# Fitting an antibody to an aromatic patch on phospholipase A2

How does a binder cover a patch of oily side chains while accommodating the charges and backbone groups among them? That is the problem on this phospholipase A2 from Engystomops pustulosus, where phenylalanines and leucines in helices and loops lie beside a lysine, an arginine and an asparagine.

Target sequence: MVLEVLNRRVSDFNFYGCQCGFGFGRQIVDGIDRCCYELRCCMTPFRTDKCRPQEVSFYYTYRNGTITCDDEDKSGCARKSCECAREAVLCFMGQNFSNLNAKYFFLALCDRGRLPC

Starting antibody Fv: VH: EVQLQESGPSLVKPSQTLSLTCSVTGDTEYVFFWSWIRKFPGNKLEYMGYIDFYGGTKYHPSLKSRISITRDTSKNQHYLQLSSVTTEDTATYYCANVAEGYWGEGTLVTVSA VL: DIVLTQSPATLSVTPGDSVSLSCRASQSVSKFLHWYQQKSHESPRLLIKYSSTLHSGIPSRFSGSGSGTDFTLSINSVETEDFGMYFCQQLLDYITTFGGGTKLEIK

In silico complex, binder last:
């Protein structure tokens, strides 16, 4: 989804701001970072030992600028994960990617702790 | 507070593989990058590369064909392997986190016949 | 490929003197420059983070300034324990680089 829609690898976000990647830090440094925060908060309520939203595979269709989640079980792990990912990608599309902020976490600029949802 | 300690052989023969271990203790919850740095005779420092929390690595271009950095999170250990060493690889080797300023004590490795 | 040039290579002073050490980058590194002290047979000790922020536990006689390409480490009233090597390090690249060092020695 991220590569196809944004022409970016997931790894381009691993150290972005404070909320992407690990999600450790109490800051939101820009719009991309806010999108990452919202993604984490979307996925947290349904994460269980049997549902790992960051690892689950899901089916989606990208056509005419529209992302459709195709998993039939609307309450299942794959469907919920796809819906969170879709919202995050749509959020990213409206934001400018900052190459400086892409290494914000690597530079140890984030305050310790985690921003609560 | 984080403590780092390098360990491994102090003498390596040319063409062999240099293998070092970094043992990490203390408050490691917020340490997400582990680096290897070496200091040559003459006080020149070279950043060799790092491994991150995801297991991703990035290496100095001049070492890319010979270096491997790996980890064992269950032991809080990180490893450096440098293959095909020559006498030019003689240096003091440090494990570190450069963003937070944590450095190990360093270990001198001599490469000689 | 960011080269850091430190000057002077050696600085001879008497305890009590105030000194400044220079680090010049081949291209802008913004504020992303650290200063280290390294004494013989010791590991590097972080003094200054991000050009001007004093690291925890470092005496207030140390200070840093600059941004972009020109950076200065200042030591107000050098003490005998301050003699040794001083390095700058840029952190703008993921593979960071170090300066060649300045040796601070007793006159």
């Amino acid at each position: 989804m991220v590569l196809e829609v944004l022409n970016r690898r997931v790894s381009d976000f691993n150290f972005y701001g404070c909320q992407c990647g690990f999600g450790f830090g109490r800051q939101i440094v820009d719009g991309i970072d806010r999108c990452c925060y919202e993604l984490r908060c979307c996925m947290t309520p349904f994460r269980t030992d049997k549902c790992r939203p960051q690892e689950v595979s899901f089916y989606y269709t990208y056509r005419n600028g529209t992302i459709t989640c195709d998993d039939e079980d609307k309450s299942g792990c794959a469907r919920k994960s796809c819906e969170c990912a879709r919202e995050a990608v749509l959020c990213f599309m409206g934001q400018n990617f900052s190459n400086l902020n892409a290494k914000y976490f690597f530079l140890a600029l984030c305050d310790r702790g985690r921003l609560p949802c | 507070e984080v403590q780092l300690q390098e360990s491994g052989p102090s003498l390596v023969k040319p063409s062999q593989t240099l293998s070092l271990t970094c043992s990490v203790t203390g408050d490691t919850e917020y340490v997400f990058f582990w680096s290897w740095i070496r200091k040559f005779p003459g006080n020149k420092l070279e950043y060799m590369g790092y491994i991150d929390f995801y297991g991703g690595t990035k290496y100095h271009p001049s070492l890319k064909s010979r270096i491997s950095i790996t980890r064992d999170t269950s032991k809080n250990q990180h490893y450096l392997q440098l293959s095909s060493v020559t006498t030019e690889d003689t240096a003091t080797y440090y494990c570190a986190n450069v963003a937070e300023g944590y450095w190990g004590e360093g270990t001198l490795v001599t490469v000689s016949a | 490929d960011i080269v850091l040039t430190q000057s002077p290579a050696t600085l001879s002073v008497t305890p009590g003197d105030s000194v400044s050490l220079s680090c010049r980058a081949s291209q802008s590194v913004s504020k992303f420059l650290h200063w280290y002290q390294q004494k013989s047979h010791e590991s590097p000790r972080l003094l200054i983070k991000y050009s001007s922020t004093l690291h925890s536990g470092i005496p207030s006689r140390f200070s840093g300034s600059g941004s972009g390409t020109d950076f200065t480490l200042s030591i107000n009233s050098v003490e005998t324990e301050d003699f040794g090597m001083y390095f700058c390090q840029q952190l703008l690249d993921y593979i960071t680089t170090f300066g060649g060092g300045t040796k601070l020695e007793i006159k």

All structures here are modeled, and all effects on binding are computed estimates that no experiment has tested.

The prefixes H: and L: mark the binder's heavy and light chains, and unprefixed residues belong to the target. Numbering is sequential along each chain. Each variant is compared with its parent, the best design so far, and its mutations carry forward only if it improves on that parent.

## The heavy-chain loops and CDR-L3

Would the variant with H:Asp27Gly and H:Ala99Thr be preferred over the parent for engaging the target?

Result: No; neither is predicted to bind better. In CDR-H1, H:Asp27 forms a salt bridge with Arg112, whereas glycine makes no lasting contact. In CDR-H3, alanine grazes Phe106, Leu107 and Ala108, and threonine is similarly peripheral. The salt bridge seems dispensable, unless the mutations offset each other.

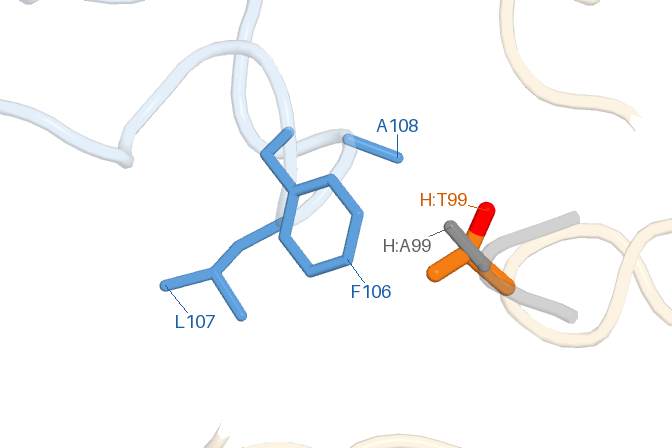
H:Ala99Thr is shown with the old side chain gray, the new one orange, and target residues Phe106, Leu107 and Ala108 blue. In every panel, a dashed line is a polar contact in that particular model; the description keeps to bonds found in a majority of the models.

Does the L:Tyr94Lys variant retain less affinity than the parent?

Result: Yes, it is predicted to retain less. This CDR-L3 tyrosine rests against Lys103 and Phe106, while the lysine cannot be placed reliably. Losing a broad ring and bringing a positive charge near Lys103 are plausible costs, though the structure cannot confirm either.

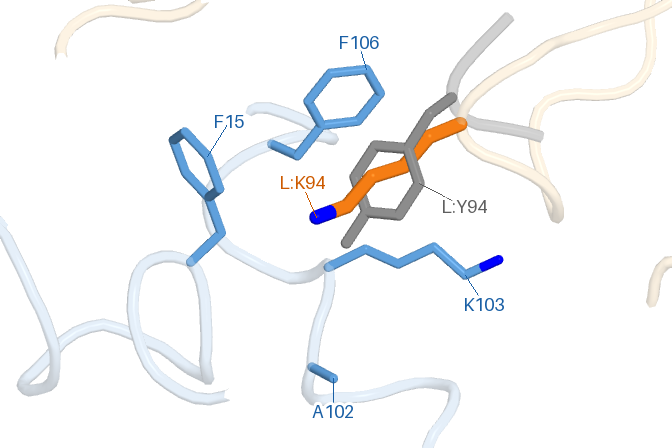
L:Tyr94Lys is shown with target Phe15, Ala102, Lys103 and Phe106.

Is H:Phe32Ile affinity-enhancing, affinity-reducing or neutral?

Result: Neutral, by prediction. The CDR-H1 phenylalanine touches Phe22, Phe24 and Phe105; isoleucine touches Phe15 and Phe105. H:Ala99 gains contact with Leu107, but H:Phe33 loses Phe15 and Phe105, and H:Tyr54 loses its packing against Phe22. One hydrophobic arrangement apparently replaces another of similar worth.

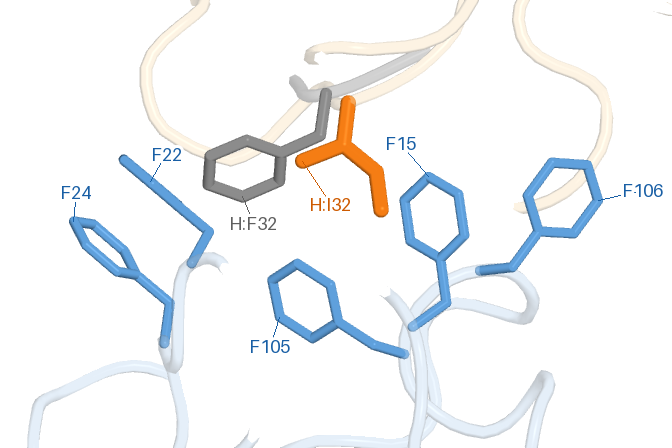
H:Phe32Ile is shown with target Phe15, Phe22, Phe24, Phe105 and Phe106.

Is L:Leu92Thr expected to keep, gain or lose binding?

Result: It is expected to lose binding. L:Leu92 in CDR-L3 hydrogen-bonds to Lys103 through its backbone, and the threonine's placement is uncertain. Threonine has the same backbone groups, so its shorter, beta-branched side chain may support the loop less well, but the contacts do not establish a cause.

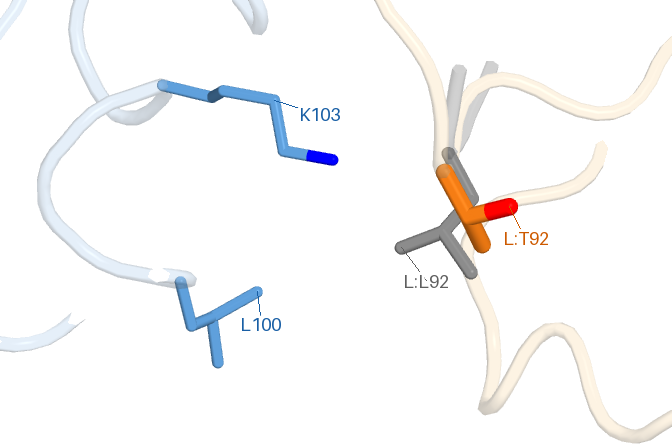
L:Leu92Thr is shown with target Leu100 and Lys103.

Does H:Phe32Pro make a better, worse or equivalent binder?

Result: A better binder in the prediction, and this variant becomes the parent. Proline gives up Phe22 and Phe24, keeps Phe105, and adds Phe15 and Phe106. As with isoleucine, H:Ala99 gains Leu107 while H:Phe33 loses Phe15 and Phe105.

What differs from isoleucine includes the Phe106 contact, the retained packing of H:Tyr54 against Phe22, and new links to Arg112: a salt bridge from H:Glu100 and a hydrogen bond from H:Tyr102. Proline's compact ring restricts the backbone, which may seat CDR-H1 and its neighbors more favorably.

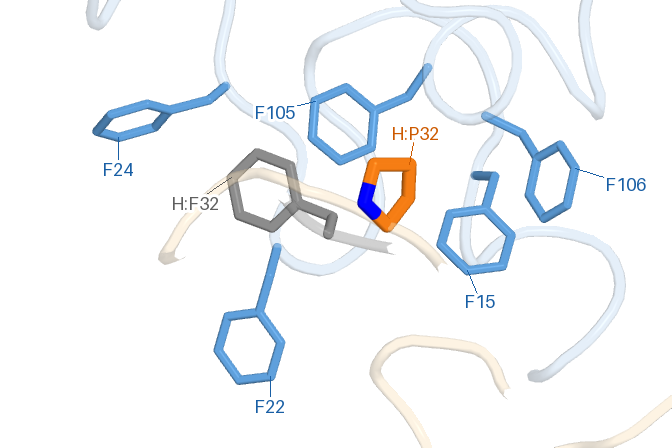
H:Phe32Pro is shown with target Phe15, Phe22, Phe24, Phe105 and Phe106.

## The tyrosines around the patch

In which direction does H:Tyr50Arg shift affinity?

Result: Downward; predicted affinity drops. Both side chains reach Phe106 from CDR-H2, but in the other chain L:Tyr50 loses its packing against Leu107. A flexible, charged arginine is probably a poorer partner for Phe106 than a ring, since burying a charge means stripping away its water.

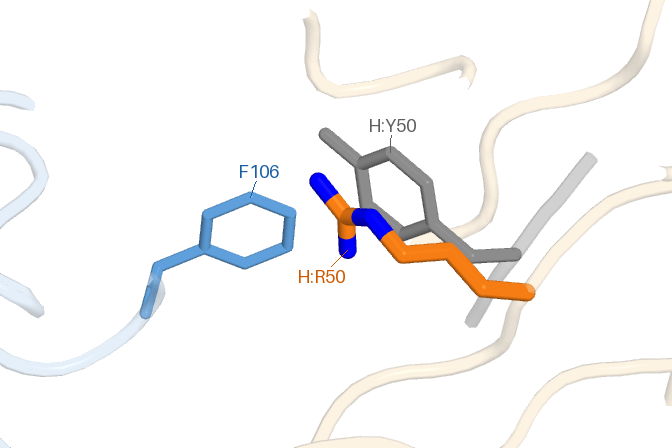
H:Tyr50Arg is shown with target Phe106.

Would H:Tyr54Phe be preferred over the parent?

Result: No; modeled binding is about equal. This CDR-H2 tyrosine lies against Asn14, Phe15 and Phe22 and hydrogen-bonds to the backbone of Asn14 and Phe22. Phenylalanine forfeits those bonds, but keeps the packing and adds Gly21. Elsewhere, H:Pro32 loses Phe106 and H:Glu100 loses its salt bridge. The hydroxyl seems to bring little net benefit, perhaps because its bonds merely replace bonds to water.

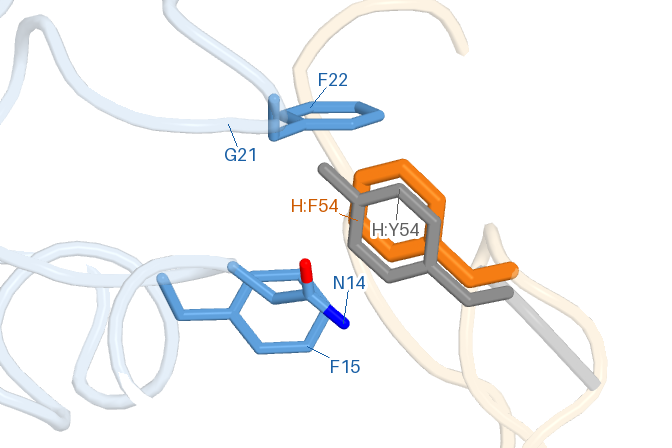
H:Tyr54Phe is shown with target Asn14, Phe15, Gly21 and Phe22.

Does H:Tyr30Trp retain less affinity than the parent?

Result: No, it is predicted to retain about the same. Either ring at this CDR-H1 position meets Phe24 and Arg112, and tryptophan also reaches Gly113. The larger surface brings no evident advantage.

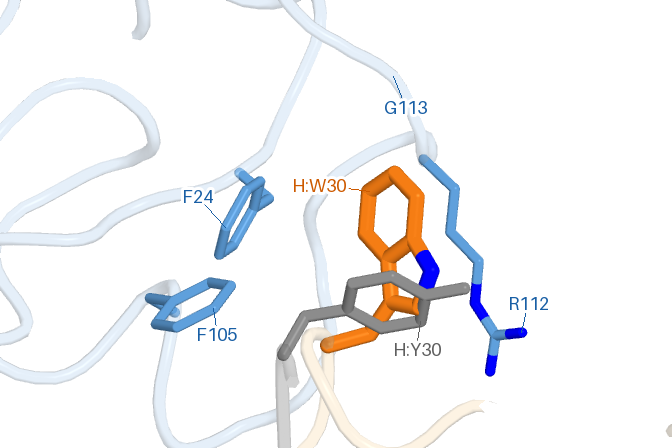
H:Tyr30Trp is shown with target Phe24, Phe105, Arg112 and Gly113.

Should L:Tyr94Gln be classed as affinity-enhancing, affinity-reducing or neutral?

Result: Affinity-reducing, as computed. Tyrosine's contacts with Lys103 and Phe106 disappear, and glutamine finds no consistent partner on the target. Since uncharged glutamine and charged lysine both fall short here, loss of the ring is a likelier shared explanation than repulsion.

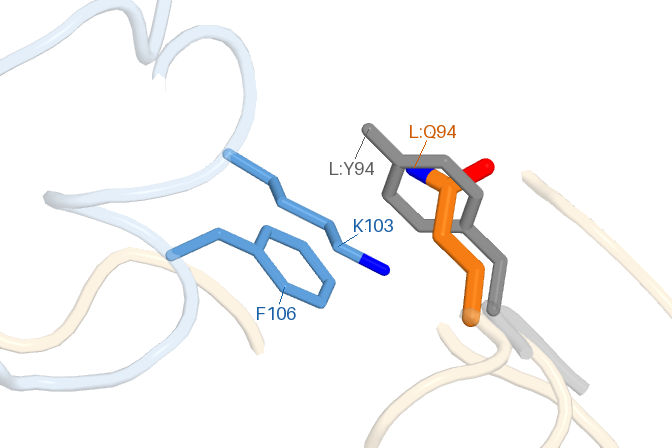
L:Tyr94Gln is shown with target Lys103 and Phe106.

## CDR-H2 and the target's loop phenylalanines

Should we expect H:Phe53Met to keep, gain or lose binding?

Result: It is expected to gain binding, and it joins H:Phe32Pro in the parent. Phenylalanine touches only Phe22, whereas methionine reaches Phe15, Phe22 and Phe24. Its flexible chain and polarizable sulfur probably fit among these rings more easily than another rigid ring does. The improvement comes despite loss of the salt bridge between H:Glu100 and Arg112.

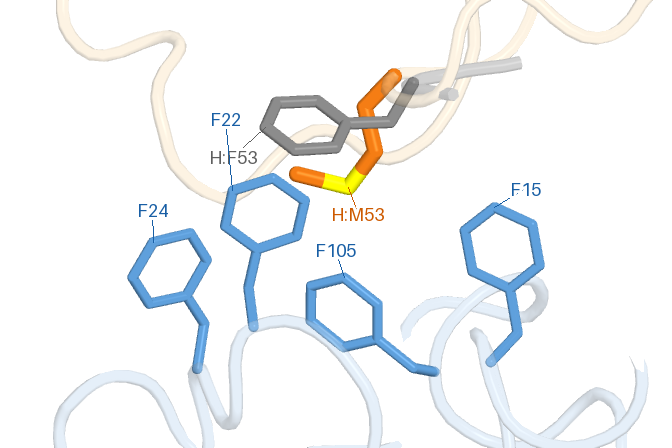
H:Phe53Met is shown with target Phe15, Phe22, Phe24 and Phe105.

Do H:Met53Tyr and H:Tyr54Phe together make a better, worse or equivalent binder?

Result: A worse binder, by prediction. H:Tyr53 contacts only Phe22, like the original phenylalanine. H:Phe54 again loses the backbone hydrogen bonds and adds Gly21, while H:Pro32 trades Phe106 for Phe22. Because H:Tyr54Phe alone is neutral in the earlier parent, losing methionine is the likelier cause, although the mutations could interact.

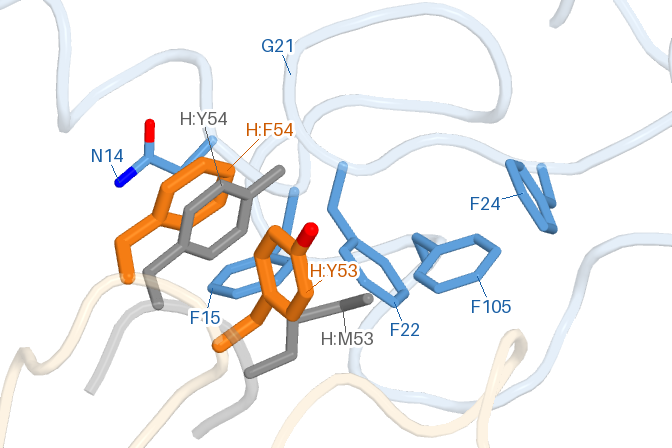
H:Met53Tyr and H:Tyr54Phe are shown with target Asn14, Phe15, Gly21, Phe22, Phe24 and Phe105.

## The acidic positions at the rim

Which way does affinity move with H:Glu100Tyr and L:Thr96Val?

Result: Upward; predicted affinity rises, and both mutations enter the parent. In CDR-H3, tyrosine touches Ala108 just as glutamate does. In CDR-L3, neither threonine nor valine holds a contact with the target.

The differences appear elsewhere. H:Glu29 meets Phe24, H:Met53 meets Phe105, and L:Tyr50 gains a hydrogen bond to the Ala108 backbone while losing its packing against Leu107. The less polar pair may adjust how the loops settle on the site, but neither mutation is tested alone, so the credit cannot be divided.

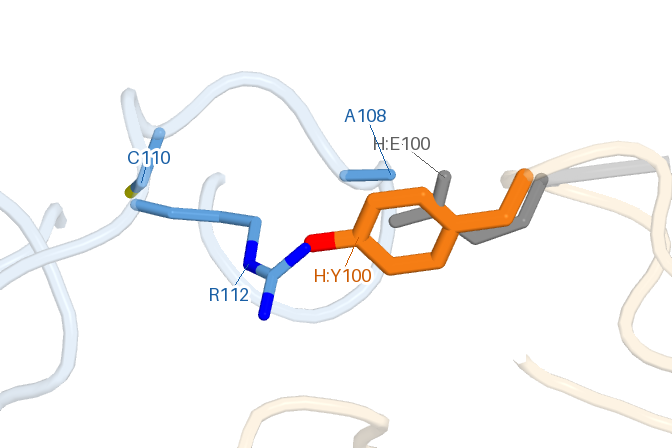
H:Glu100Tyr is shown with target Ala108, Cys110 and Arg112.

Would the variant with H:Asp27Asn and L:Asp93Asn be preferred over the parent?

Result: No; neither is expected to bind better. H:Asp27 has no persistent target contact in this parent, and asparagine adds none. L:Asp93 and its replacement both only brush Lys103. Removing these charges together seems to matter little, consistent with their marginal involvement.

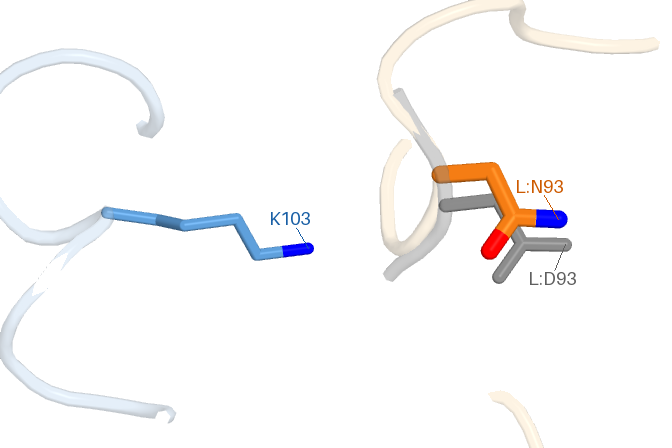
L:Asp93Asn is shown with target Lys103.

## CDR-H1 and CDR-H2 around Phe15

Does the variant with H:Asp27Leu and H:Phe33Leu retain less affinity than the parent?

Result: Yes, it is predicted to retain far less. Neither H:Asp27 nor its replacement engages the target steadily. H:Leu33 keeps the phenylalanine's contact with Phe106 and even adds Phe15, yet H:Glu29 loses Phe24, H:Tyr30 loses Arg112, and H:Met53 loses Phe105.

The H:Phe33 ring may brace the surrounding loops. Other replacements of H:Asp27 occur in neutral variants, which fits that reading, but this pair does not isolate the cause.

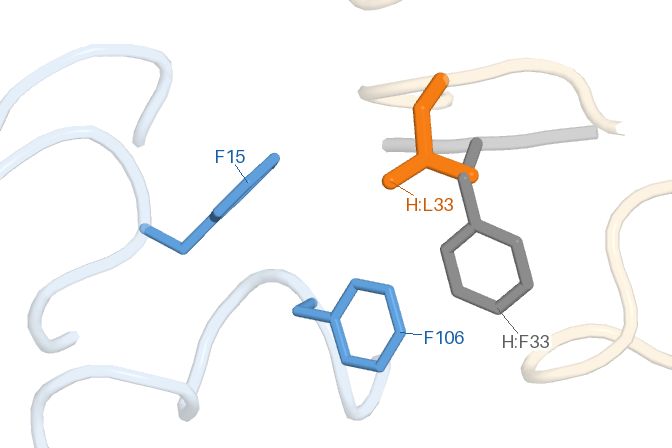
H:Phe33Leu is shown with target Phe15 and Phe106.

Does H:Tyr54Leu count as affinity-enhancing, affinity-reducing or neutral?

Result: Affinity-reducing, as modeled. Leucine still touches Asn14 and Phe22, but loses Phe15 and the backbone hydrogen bonds, and H:Met53 loses Phe105. Phenylalanine lacks the same bonds without penalty in an earlier parent, so the flat ring and its reach to Phe15 probably matter more than the hydroxyl.

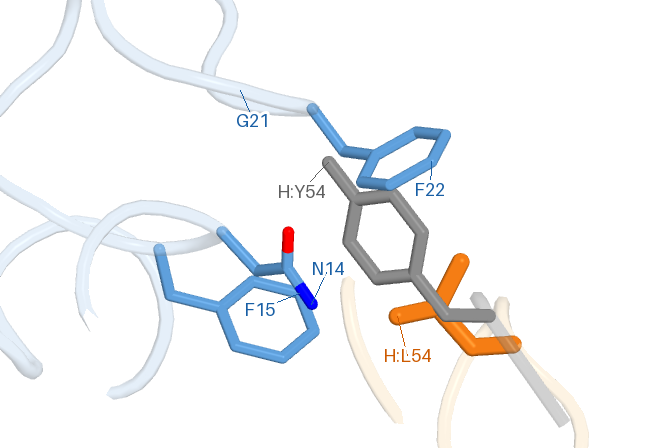
H:Tyr54Leu is shown with target Asn14, Phe15, Gly21 and Phe22.

## The interface as a whole

Which design comes out best?

It carries H:Phe32Pro, H:Phe53Met, H:Glu100Tyr and L:Thr96Val. It is predicted to bind far better than the starting design, and its interface is modeled with confidence.

Final sequence: VH: EVQLQESGPSLVKPSQTLSLTCSVTGDTEYVPFWSWIRKFPGNKLEYMGYIDMYGGTKYHPSLKSRISITRDTSKNQHYLQLSSVTTEDTATYYCANVAYGYWGEGTLVTVSA VL: DIVLTQSPATLSVTPGDSVSLSCRASQSVSKFLHWYQQKSHESPRLLIKYSSTLHSGIPSRFSGSGSGTDFTLSINSVETEDFGMYFCQQLLDYIVTFGGGTKLEIK

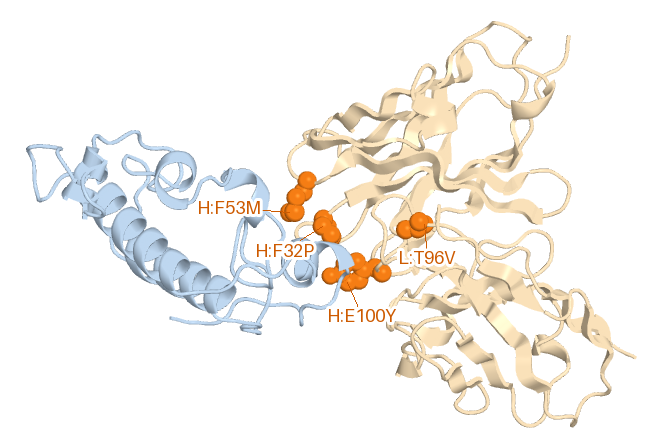
The final complex is shown with the target pale blue, the binder pale orange, and side chains that differ from the start as orange spheres.

What does this target want from a binder?

The predictions favor nonpolar side chains shaped to fit among its phenylalanines: compact H:Pro32 against Phe15, Phe105 and Phe106, and flexible H:Met53 against Phe15, Phe22 and Phe105. Around them, they favor keeping rings, with H:Tyr54 beside Asn14, Phe15 and Phe22, and with H:Tyr50, L:Tyr94 and probably H:Phe33 against Phe106. H:Tyr100 and L:Val96 are favored as a pair.

The predictions also favor keeping L:Leu92, whose backbone bonds to Lys103. L:Phe32 covers Leu100 and Leu107, and L:Tyr50 bonds to the backbone of Leu107 and Ala108, though neither position is varied.

They argue against replacing H:Tyr50 or L:Tyr94 with flexible polar or charged side chains, reducing H:Tyr54 or probably H:Phe33 to leucine, and putting a ring back in place of H:Met53. Salt bridges to Arg112 and extra bulk at H:Tyr30 appear to add little predicted affinity.